Side-chain substitutions in an antibody against a fungal CFEM domain

A surface that mixes exposed aromatic rings with charged groups poses a double problem: a binder must cover the rings closely while giving polar partners to the charges it removes from water. The target here, an extracellular membrane CFEM domain-containing protein from Sordariomyceta, has such a site, with tyrosines and a tryptophan among mostly acidic neighbours.

Target sequence: MKFMYLGLLLSATTAYACGDNAYRCKNPDKSVAQMWEVTHKICNNLKEDDCYCSHWAEYYCDPYGDNIQKFKDACVNEGDNWYWNEC

Starting antibody Fv: VH: EVQLVESGGGLVKPGGSLRLSCAASGFDLDDYAMHWVRQTPEKRLEWVATIGLGPSRTMFPDSVKGRFTISRDNAKNSLYLQMNSLRAEDTAVYYCARGLPNDYPDNIFVMAVWGQGTTVTVSS VL: DIVMTQTPLSLSVTPGQPASISCKSSQRLDIIHGDNFLNWYLQKPGQSPQLLIYYATNRESGVPDRFSGSGSGTDFTLKISRVEAEDVGVYYCMQHLQVPETFGGGTKVEIK

The predicted pose of the binder on its target:
């Protein structure tokens, strides 16, 4: 409990921490760098911000409001085998 | 020619309010993270506010949280800092700043372009 | 808060000689993928700050190659290989790993 509180406090204070609804695009046929390029492109097109997901140790997109579903749809629309996952 | 121009500084009494403006030219404001940084009379630099590309992604230090808000008006290509409940220690030159271009992860938190500053003096 | 400590507070340099500025952080800045979340800024007399180095080692566009950044973790250095008159001003380091983002106290560089 003591370490859990400290861990949550440290995680909450990073400048790049993801919010509650962070997503990335995934494709099992692509490298991490290739999946990041797609995630970042879609995130930037929506005028949303990158964030760091400590659970998966990867950069995600942190969309808000209607842009959450738009991000998810854009991942799937990249083509066959593209999908999304949550941080 | 990328340019940021701050305005709205002046003399204000403690407890008062002031709205600073930052007019951007040469780029679209909605493509970049935007920041406010202040320089105290002792020449210390203090981060004051950040707004990400998304309007809900705002961050503030505890010293101004609850008193200051940051916003942008993309149609006017302008950034704003609303300062309420001003205190003597808020006296500073206030700069707006733009993040780096969005071609490297988290570049939006690197303050690459700065305006000339606008002076706020909080005094009785 | 992460405290950023710069040394020296001031530095007088003969033109053409090297200069070195130290910045130490109270916590490691490299805990996300090993990237060092540290920038260097220069404020010339009468001007606003300008970015020199980001992520400890990357020179911003238009910054002369006589400026270089090095270090990792908690210990960082800005070097100017040959100081020129236009390099006069106050140099600040800044961390952006953790909220609040914080600056060092500054190092004033002068020509003697």
């Amino acid at each position: 409990m003591k370490f859990m509180y400290l861990g949550l406090l440290l995680s909450a204070t990073t400048a790049y921490a993801c919010g509650d609804n962070a997503y990335r695009c995934k494709n099992p046929d692509k490298s991490v760098a290739q999946m990041w390029e797609v995630t970042h492109k879609i995130c930037n097109n929506l005028k949303e911000d990158d964030c760091y997901c400590s659970h998966w140790a990867e950069y995600y997109c942190d969309p808000y409001g209607d842009n959450i579903q738009k991000f998810k749809d854009a991942c799937v629309n990249e083509g066959d085998n593209w999908y999304w996952n949550e941080c | 020619e990328v340019q940021l121009v701050e305005s709205g500084g002046g003399l204000v009494k403690p407890g008062g309010s002031l709205r600073l403006s930052c007019a951007a030219s040469g780029f679209d404001l909605d493509d970049y993270a935007m920041h406010w940084v202040r320089q105290t009379p002792e020449k210390r630099l203090e981060w004051v506010a950040t707004i990400g590309l998304g309007p809900s992604r705002t961050m503030f230090p505890d010293s101004v949280k609850g008193r200051f808000t940051i916003s942008r008006d993309n149609a006017k290509n302008s950034l704003y800092l609303q300062m309420n409940s001003l205190r003597a220690e808020d006296t500073a030159v206030y700069y707006c700043a733009r993040g780096l271009p969005n071609d490297y992860p988290d570049n939006i938190f690197v303050m690459a372009v700065w305006g000339q500053g606008t002076t706020v003096t909080v005094s009785s | 808060d992460i405290v950023m400590t710069q040394t020296p507070l001031s530095l007088s340099v003969t033109p053409g000689q090297p200069a070195s500025i130290s910045c130490k952080s109270s916590q490691r800045l490299d805990i996300i993928h090993g990237d060092n979340f540290l920038n260097w800024y220069l404020q010339k007399p009468g001007q606003s700050p300008q970015l020199l180095i980001y992520y400890a080692t990357n020179r911003e566009s238009g910054v002369p190659d006589r400026f270089s950044g090095s270090g990792s973790g908690t210990d960082f250095t800005l070097k100017i290989s040959r100081v020129e008159a236009e390099d006069v001003g106050v140099y600040y380091c800044m961390q952006h790993l953790q909220v609040p983002e914080t600056f060092g106290g500054g190092t004033k560089v002068e020509i003697k």

Every structure here is predicted, and every verdict on binding is computed from the modelled interface rather than measured. Residues are numbered sequentially along each chain. Each trial makes a substitution in the current lead, initially the starting design, and is compared with that lead.

1. Does heavy-chain R57K weaken predicted binding? No, it looks unaffected, and the current lead stays. In CDR-H2, Arg57 forms a salt bridge with target Asp62, rests against target Asp49 and hydrogen-bonds to the backbone of target Ala17. Lysine loses that hydrogen bond but keeps the rest, suggesting that a long, positively charged side chain is what suits this acidic patch.

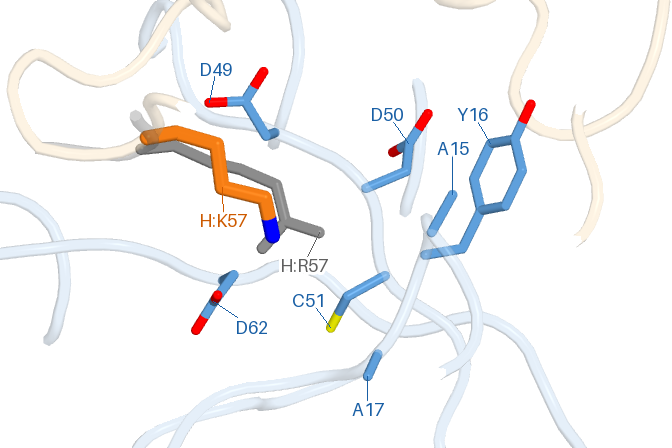
Heavy-chain R57K near target Ala17, Asp49 and Asp62, with the old side chain gray, the new one orange and target residues blue. In every panel, a dashed line is a polar contact in that particular model; the description keeps to bonds found in a majority of the models.

2. Is the antibody predicted to bind better with heavy-chain P105R? No, far worse. Pro105 in CDR-H3 lies against target Trp36 and Tyr59. The arginine variant cannot be placed reliably on the target, so its contacts are unknown. A long, charged chain is probably a poor replacement for a compact ring beside these aromatics.

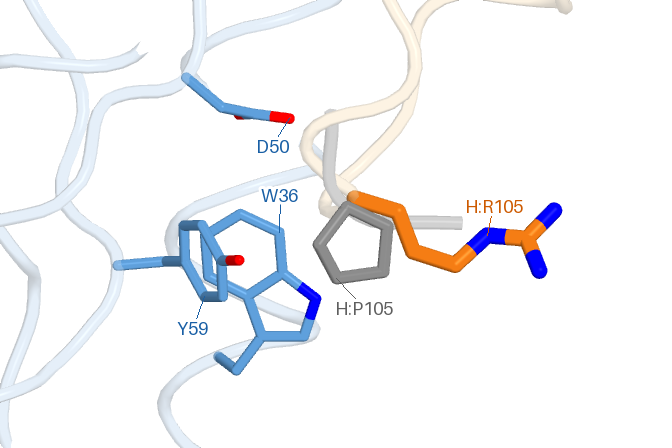
Heavy-chain P105R, laid onto the earlier design's pose, beside target Trp36, Asp50 and Tyr59.

3. Is the heavy-chain R57N variant a stronger predicted binder than the current lead? No, weaker. Its bound arrangement is uncertain, but short, neutral asparagine cannot reproduce arginine's salt bridge to target Asp62. Since lysine is tolerated, lost charge and reach are the likely causes.

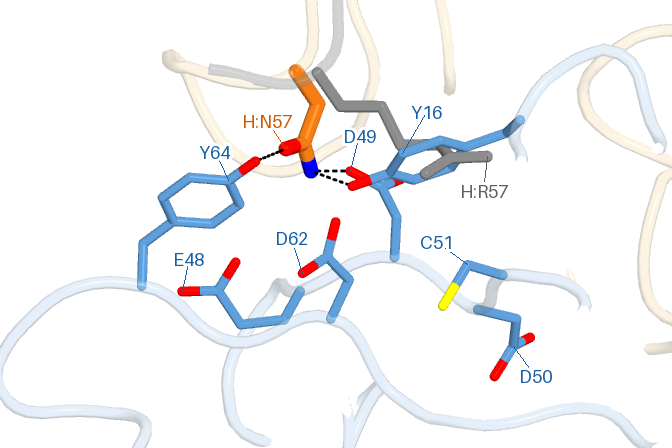
Heavy-chain R57N with target Asp49, Asp62 and Tyr64.

4. Does light-chain L97K weaken predicted binding? Yes, greatly. Leu97 in CDR-L3 makes a backbone-to-backbone hydrogen bond with target Ala15, whereas the lysine variant yields no dependable model of the complex. Lysine could in principle make the same bond, so this contact alone does not explain the loss.

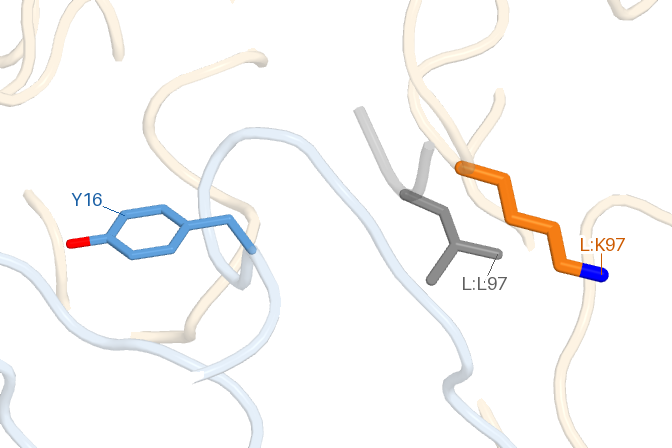
Light-chain L97K beside target Tyr16.

5. Is the antibody expected to bind better with heavy-chain D106P? Yes, better, and this variant becomes the current lead. Asp106 in CDR-H3 touches target Tyr16 and Tyr59 and hydrogen-bonds to the latter. Proline gives up that bond but stays against both tyrosines, where a rigid, uncharged ring may fit better than a carboxylate. Nearby, heavy-chain Pro105 leaves target Trp36 and Tyr59, heavy-chain Tyr104 meets that tryptophan, and heavy-chain Asn102 gains a hydrogen bond to target Asp50.

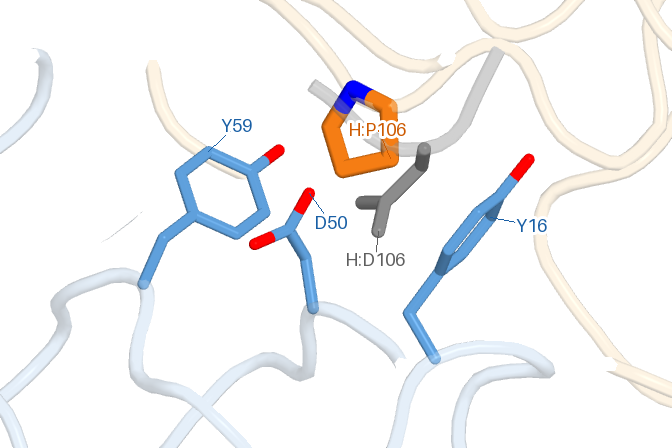
Heavy-chain D106P among target Tyr16, Asp50 and Tyr59.

6. Is the light-chain H33N variant a stronger computed binder than the current lead? No, much weaker. His33 in CDR-L1 hydrogen-bonds to the backbone of target Ala57 and lies against target Glu58 and Tyr59. Asparagine offers only a hydrogen bond to that tyrosine, apparently a poor exchange for a ring that both packs and bonds.

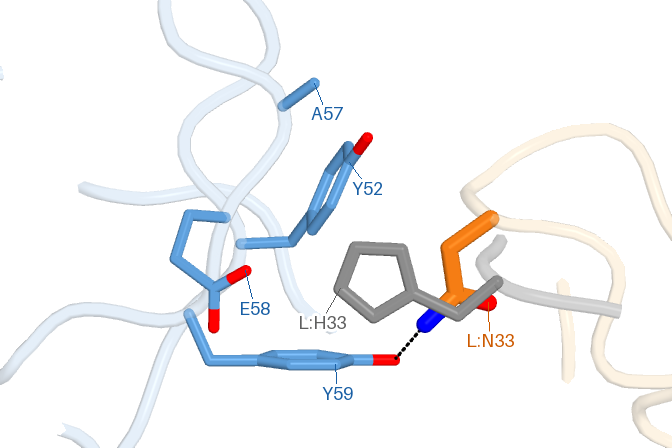
Light-chain H33N with target Ala57, Glu58 and Tyr59.

7. Does heavy-chain Y104G weaken modelled binding? Yes, it does. Tyr104 in CDR-H3 leans on target Trp36, which glycine scarcely reaches. New contacts appear between heavy-chain Pro106 and target Asp50, and between light-chain Asp35 and target Tyr59, but they seem not to repay the missing ring. Glycine may also loosen the loop.

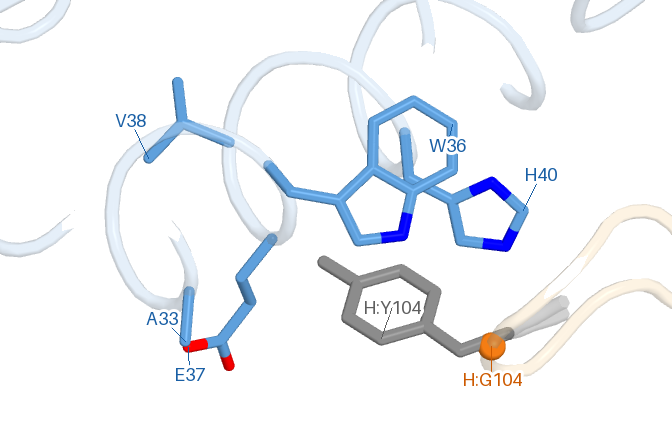
Heavy-chain Y104G near target Trp36, Glu37 and His40.

8. Does the antibody bind better in the prediction with heavy-chain R57I? No, far worse. Arginine's contacts with target Ala17, Asp49 and Asp62 give way to a complex too uncertain to interpret. Like asparagine, isoleucine lacks the positive charge, and its branched hydrocarbon presumably has even less to offer the carboxylates.

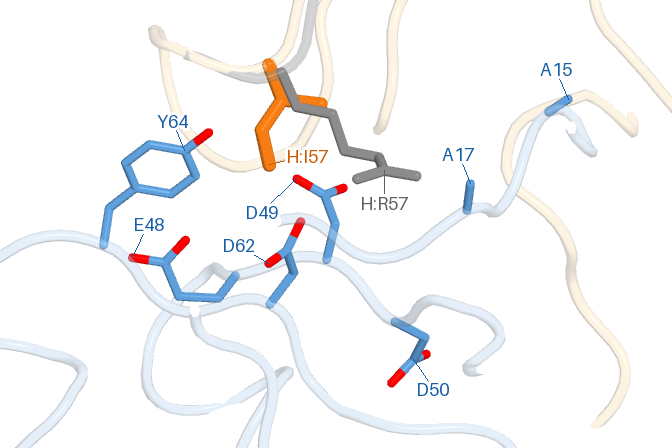
Heavy-chain R57I, superimposed on the earlier design's pose, near target Ala17, Asp49 and Asp62.

9. Is the heavy-chain P106R variant predicted to be a stronger binder than the current lead? No, much weaker. Proline sits against target Tyr16 and Tyr59, while the arginine variant has no trustworthy placement. Both charged residues tried here fare worse than proline, which suggests a preference for a compact, neutral one.

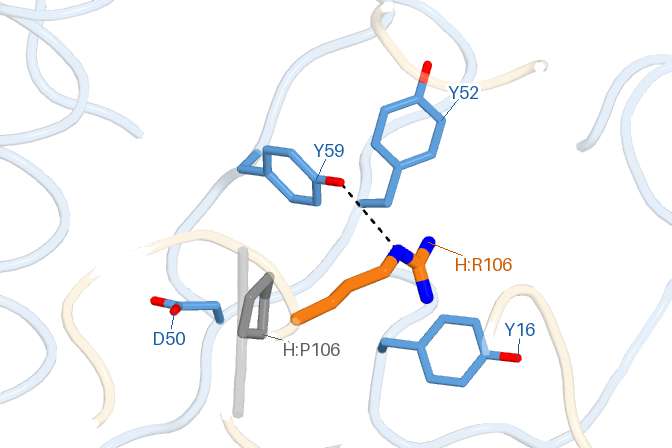
Heavy-chain P106R with target Tyr16, Asp50, Tyr52 and Tyr59.

10. Does light-chain D35E weaken computed binding? No, it looks unchanged, and the substitution is not kept. Asp35 in CDR-L1 only grazes target Tyr59, and glutamate makes no consistent contact. Lengthening an acid at the rim of the interface appears to matter little.

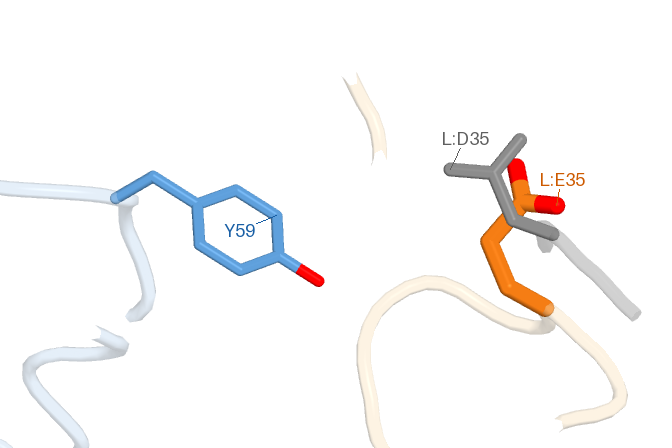
Light-chain D35E beside target Tyr59.

11. Is the antibody predicted to bind better with heavy-chain G54N? Yes, better, and G54N joins D106P in the current lead. Gly54 in CDR-H2 hydrogen-bonds through its backbone to target Asp49. Asparagine preserves this and adds a hydrogen bond to target Glu48. Pairing an amide with that acidic residue plausibly outweighs the packing lost between heavy-chain Asp30 and target Lys47, and between heavy-chain Leu53 and target Glu48.

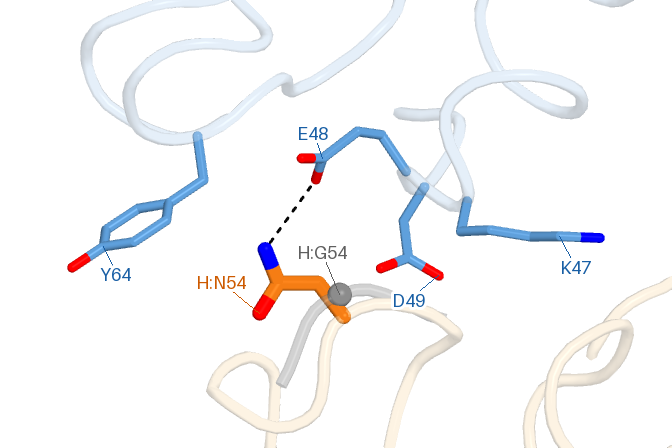
Heavy-chain G54N near target Lys47, Glu48 and Asp49.

12. Is the light-chain H33N variant, now made alongside heavy-chain G54N/D106P, a stronger predicted binder than the current lead? No, weaker. Histidine's hold on target Ala57, Glu58 and Tyr59 shrinks to a glancing touch on the tyrosine. Light-chain Ile32 gains a backbone hydrogen bond to target Tyr52, but this apparently cannot make up for the ring.

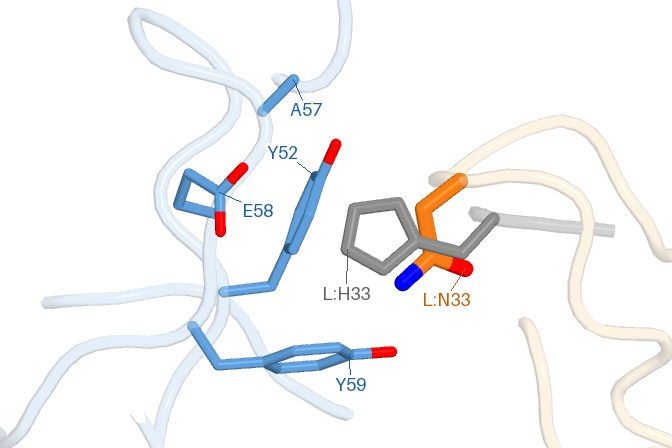
Light-chain H33N among target Tyr52, Ala57, Glu58 and Tyr59.

13. Does heavy-chain N102H weaken predicted binding? No, it strengthens it, and the substitution is carried forward. Asn102 in CDR-H3 touches target His40, bonds to it through the backbone and also hydrogen-bonds to target Asp50. Histidine instead rests against target Trp36 and His40 and hydrogen-bonds to target Glu37 and His40. Its flat, polar ring seems well matched to this helix face of aromatic and acidic groups. Heavy-chain Asp31 also gains a backbone hydrogen bond to target Asn44.

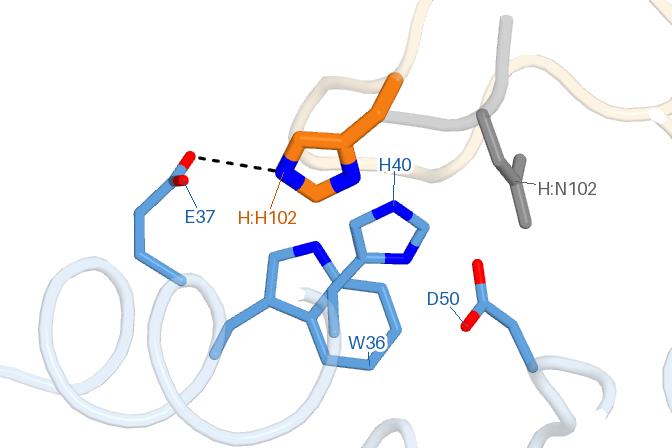
Heavy-chain N102H with target Trp36, Glu37, His40 and Asp50.

14. Is the antibody expected to bind better with heavy-chain Y104F? No, far worse. In the current lead, Tyr104 now nestles among target Val32, Trp36, Glu58 and Tyr59 and hydrogen-bonds to the glutamate. Phenylalanine retains only the aromatic partners, and heavy-chain Asp31 and Leu53 lose contacts with target Asn44. Only the hydroxyl is removed, so its bond probably helps to seat the ring and the surrounding loop.

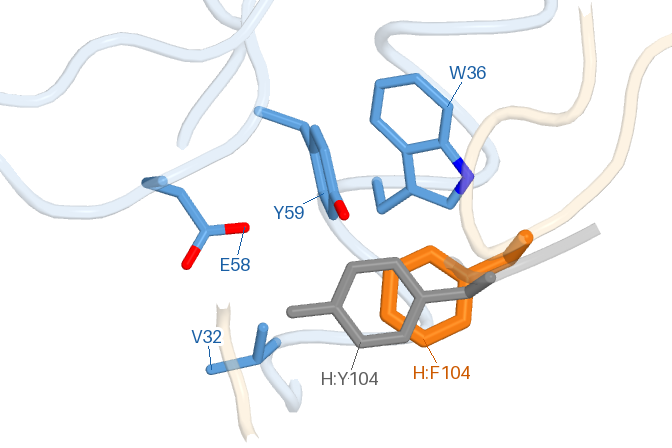
Heavy-chain Y104F among target Val32, Trp36, Glu58 and Tyr59.

15. Is the heavy-chain Y104L variant a stronger modelled binder than the current lead? No, weaker. Leucine also keeps target Trp36 and Tyr59 while losing target Val32 and the hydrogen bond to target Glu58. It additionally reaches target His40 and Asp50, which may be why it costs less than phenylalanine. Hydrophobic bulk alone does not seem to replace tyrosine.

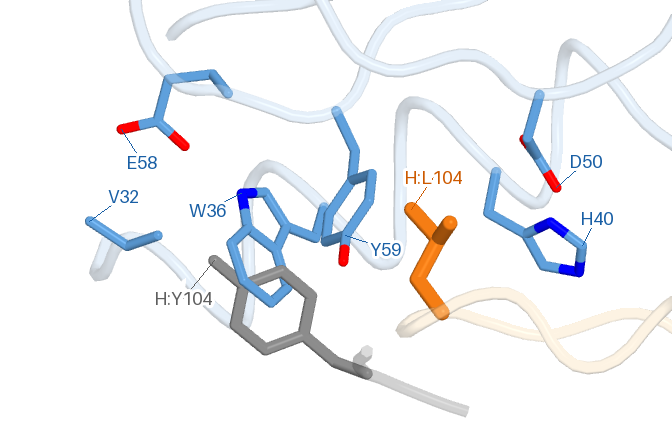
Heavy-chain Y104L near target Trp36, His40, Asp50, Glu58 and Tyr59.

16. Does heavy-chain P106L weaken predicted binding? Yes, severely. Pro106 now lies against target Trp36 and Tyr59. Leucine touches target Tyr16, Asp50, Cys51 and Tyr59 and makes a backbone hydrogen bond to target Tyr16, but heavy-chain His102 loses target Trp36 and Glu37. Proline's constrained backbone probably holds CDR-H3 in a shape that serves its neighbours, a role that extra local contacts do not fill.

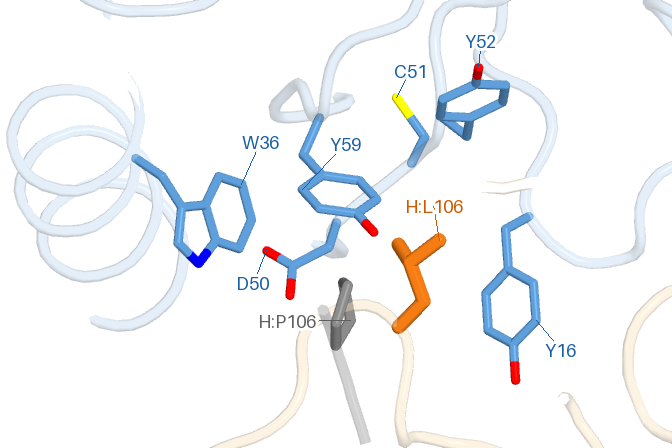
Heavy-chain P106L with target Tyr16, Trp36, Asp50, Cys51 and Tyr59.

17. Does the antibody bind better in the prediction with light-chain H33D? No, far worse. Aspartate touches and hydrogen-bonds to target Tyr59 but loses histidine's contacts with target Ala57 and Glu58. Heavy-chain His102 also loses its bond to target Glu37. Neutral asparagine fares poorly too, so the missing ring is the likely common cause, perhaps compounded here by repulsion from target Glu58.

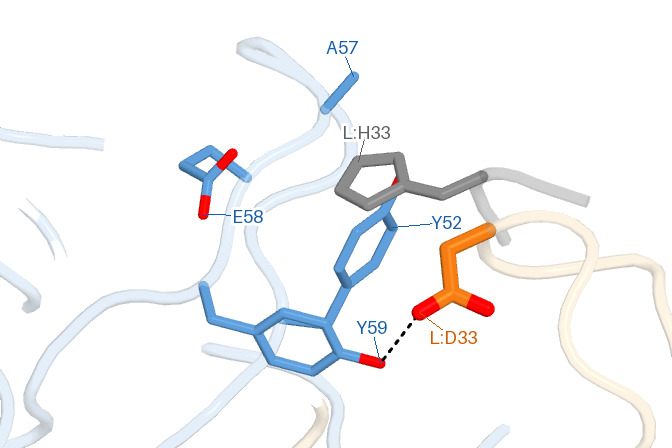
Light-chain H33D beside target Tyr52, Ala57, Glu58 and Tyr59.

The best design in the series carries heavy-chain G54N/N102H/D106P with an unchanged light chain. It is predicted to bind far better than the starting design, and its interface is modelled with confidence.

Final sequence: VH: EVQLVESGGGLVKPGGSLRLSCAASGFDLDDYAMHWVRQTPEKRLEWVATIGLNPSRTMFPDSVKGRFTISRDNAKNSLYLQMNSLRAEDTAVYYCARGLPHDYPPNIFVMAVWGQGTTVTVSS VL: DIVMTQTPLSLSVTPGQPASISCKSSQRLDIIHGDNFLNWYLQKPGQSPQLLIYYATNRESGVPDRFSGSGSGTDFTLKISRVEAEDVGVYYCMQHLQVPETFGGGTKVEIK

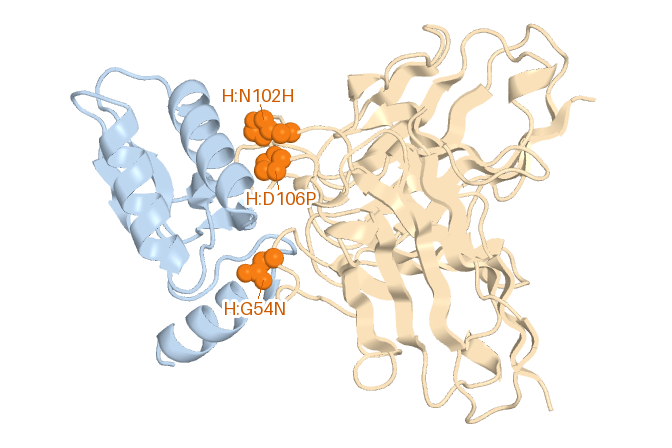
The whole final complex, with the target pale blue, the antibody pale orange and the side chains of heavy-chain G54N/N102H/D106P as orange spheres.

The predictions favor a CDR-H3 that meets target Trp36 and Tyr59 with rings while hydrogen-bonding to the acids beside them. In the heavy chain, that means histidine at 102 for target Trp36, Glu37 and His40, tyrosine at 104 with its hydroxyl for target Glu58, and compact prolines at 105 and 106. In CDR-H2, they favor an amide at heavy-chain 54 for target Glu48 and a long cation, arginine or lysine, at heavy-chain 57 for target Asp62. In the light chain, they favor histidine at 33 against the target strand from Ala57 to Tyr59, and leucine over lysine at 97, while position 35 accepts either acid.

The same predictions argue against removing the charge at heavy-chain 57, putting arginine at heavy-chain 105 or 106, or shrinking light-chain His33 to a small polar residue. They also discourage purely hydrophobic replacements for heavy-chain Tyr104 or Pro106, even when the new side chain finds fresh contacts.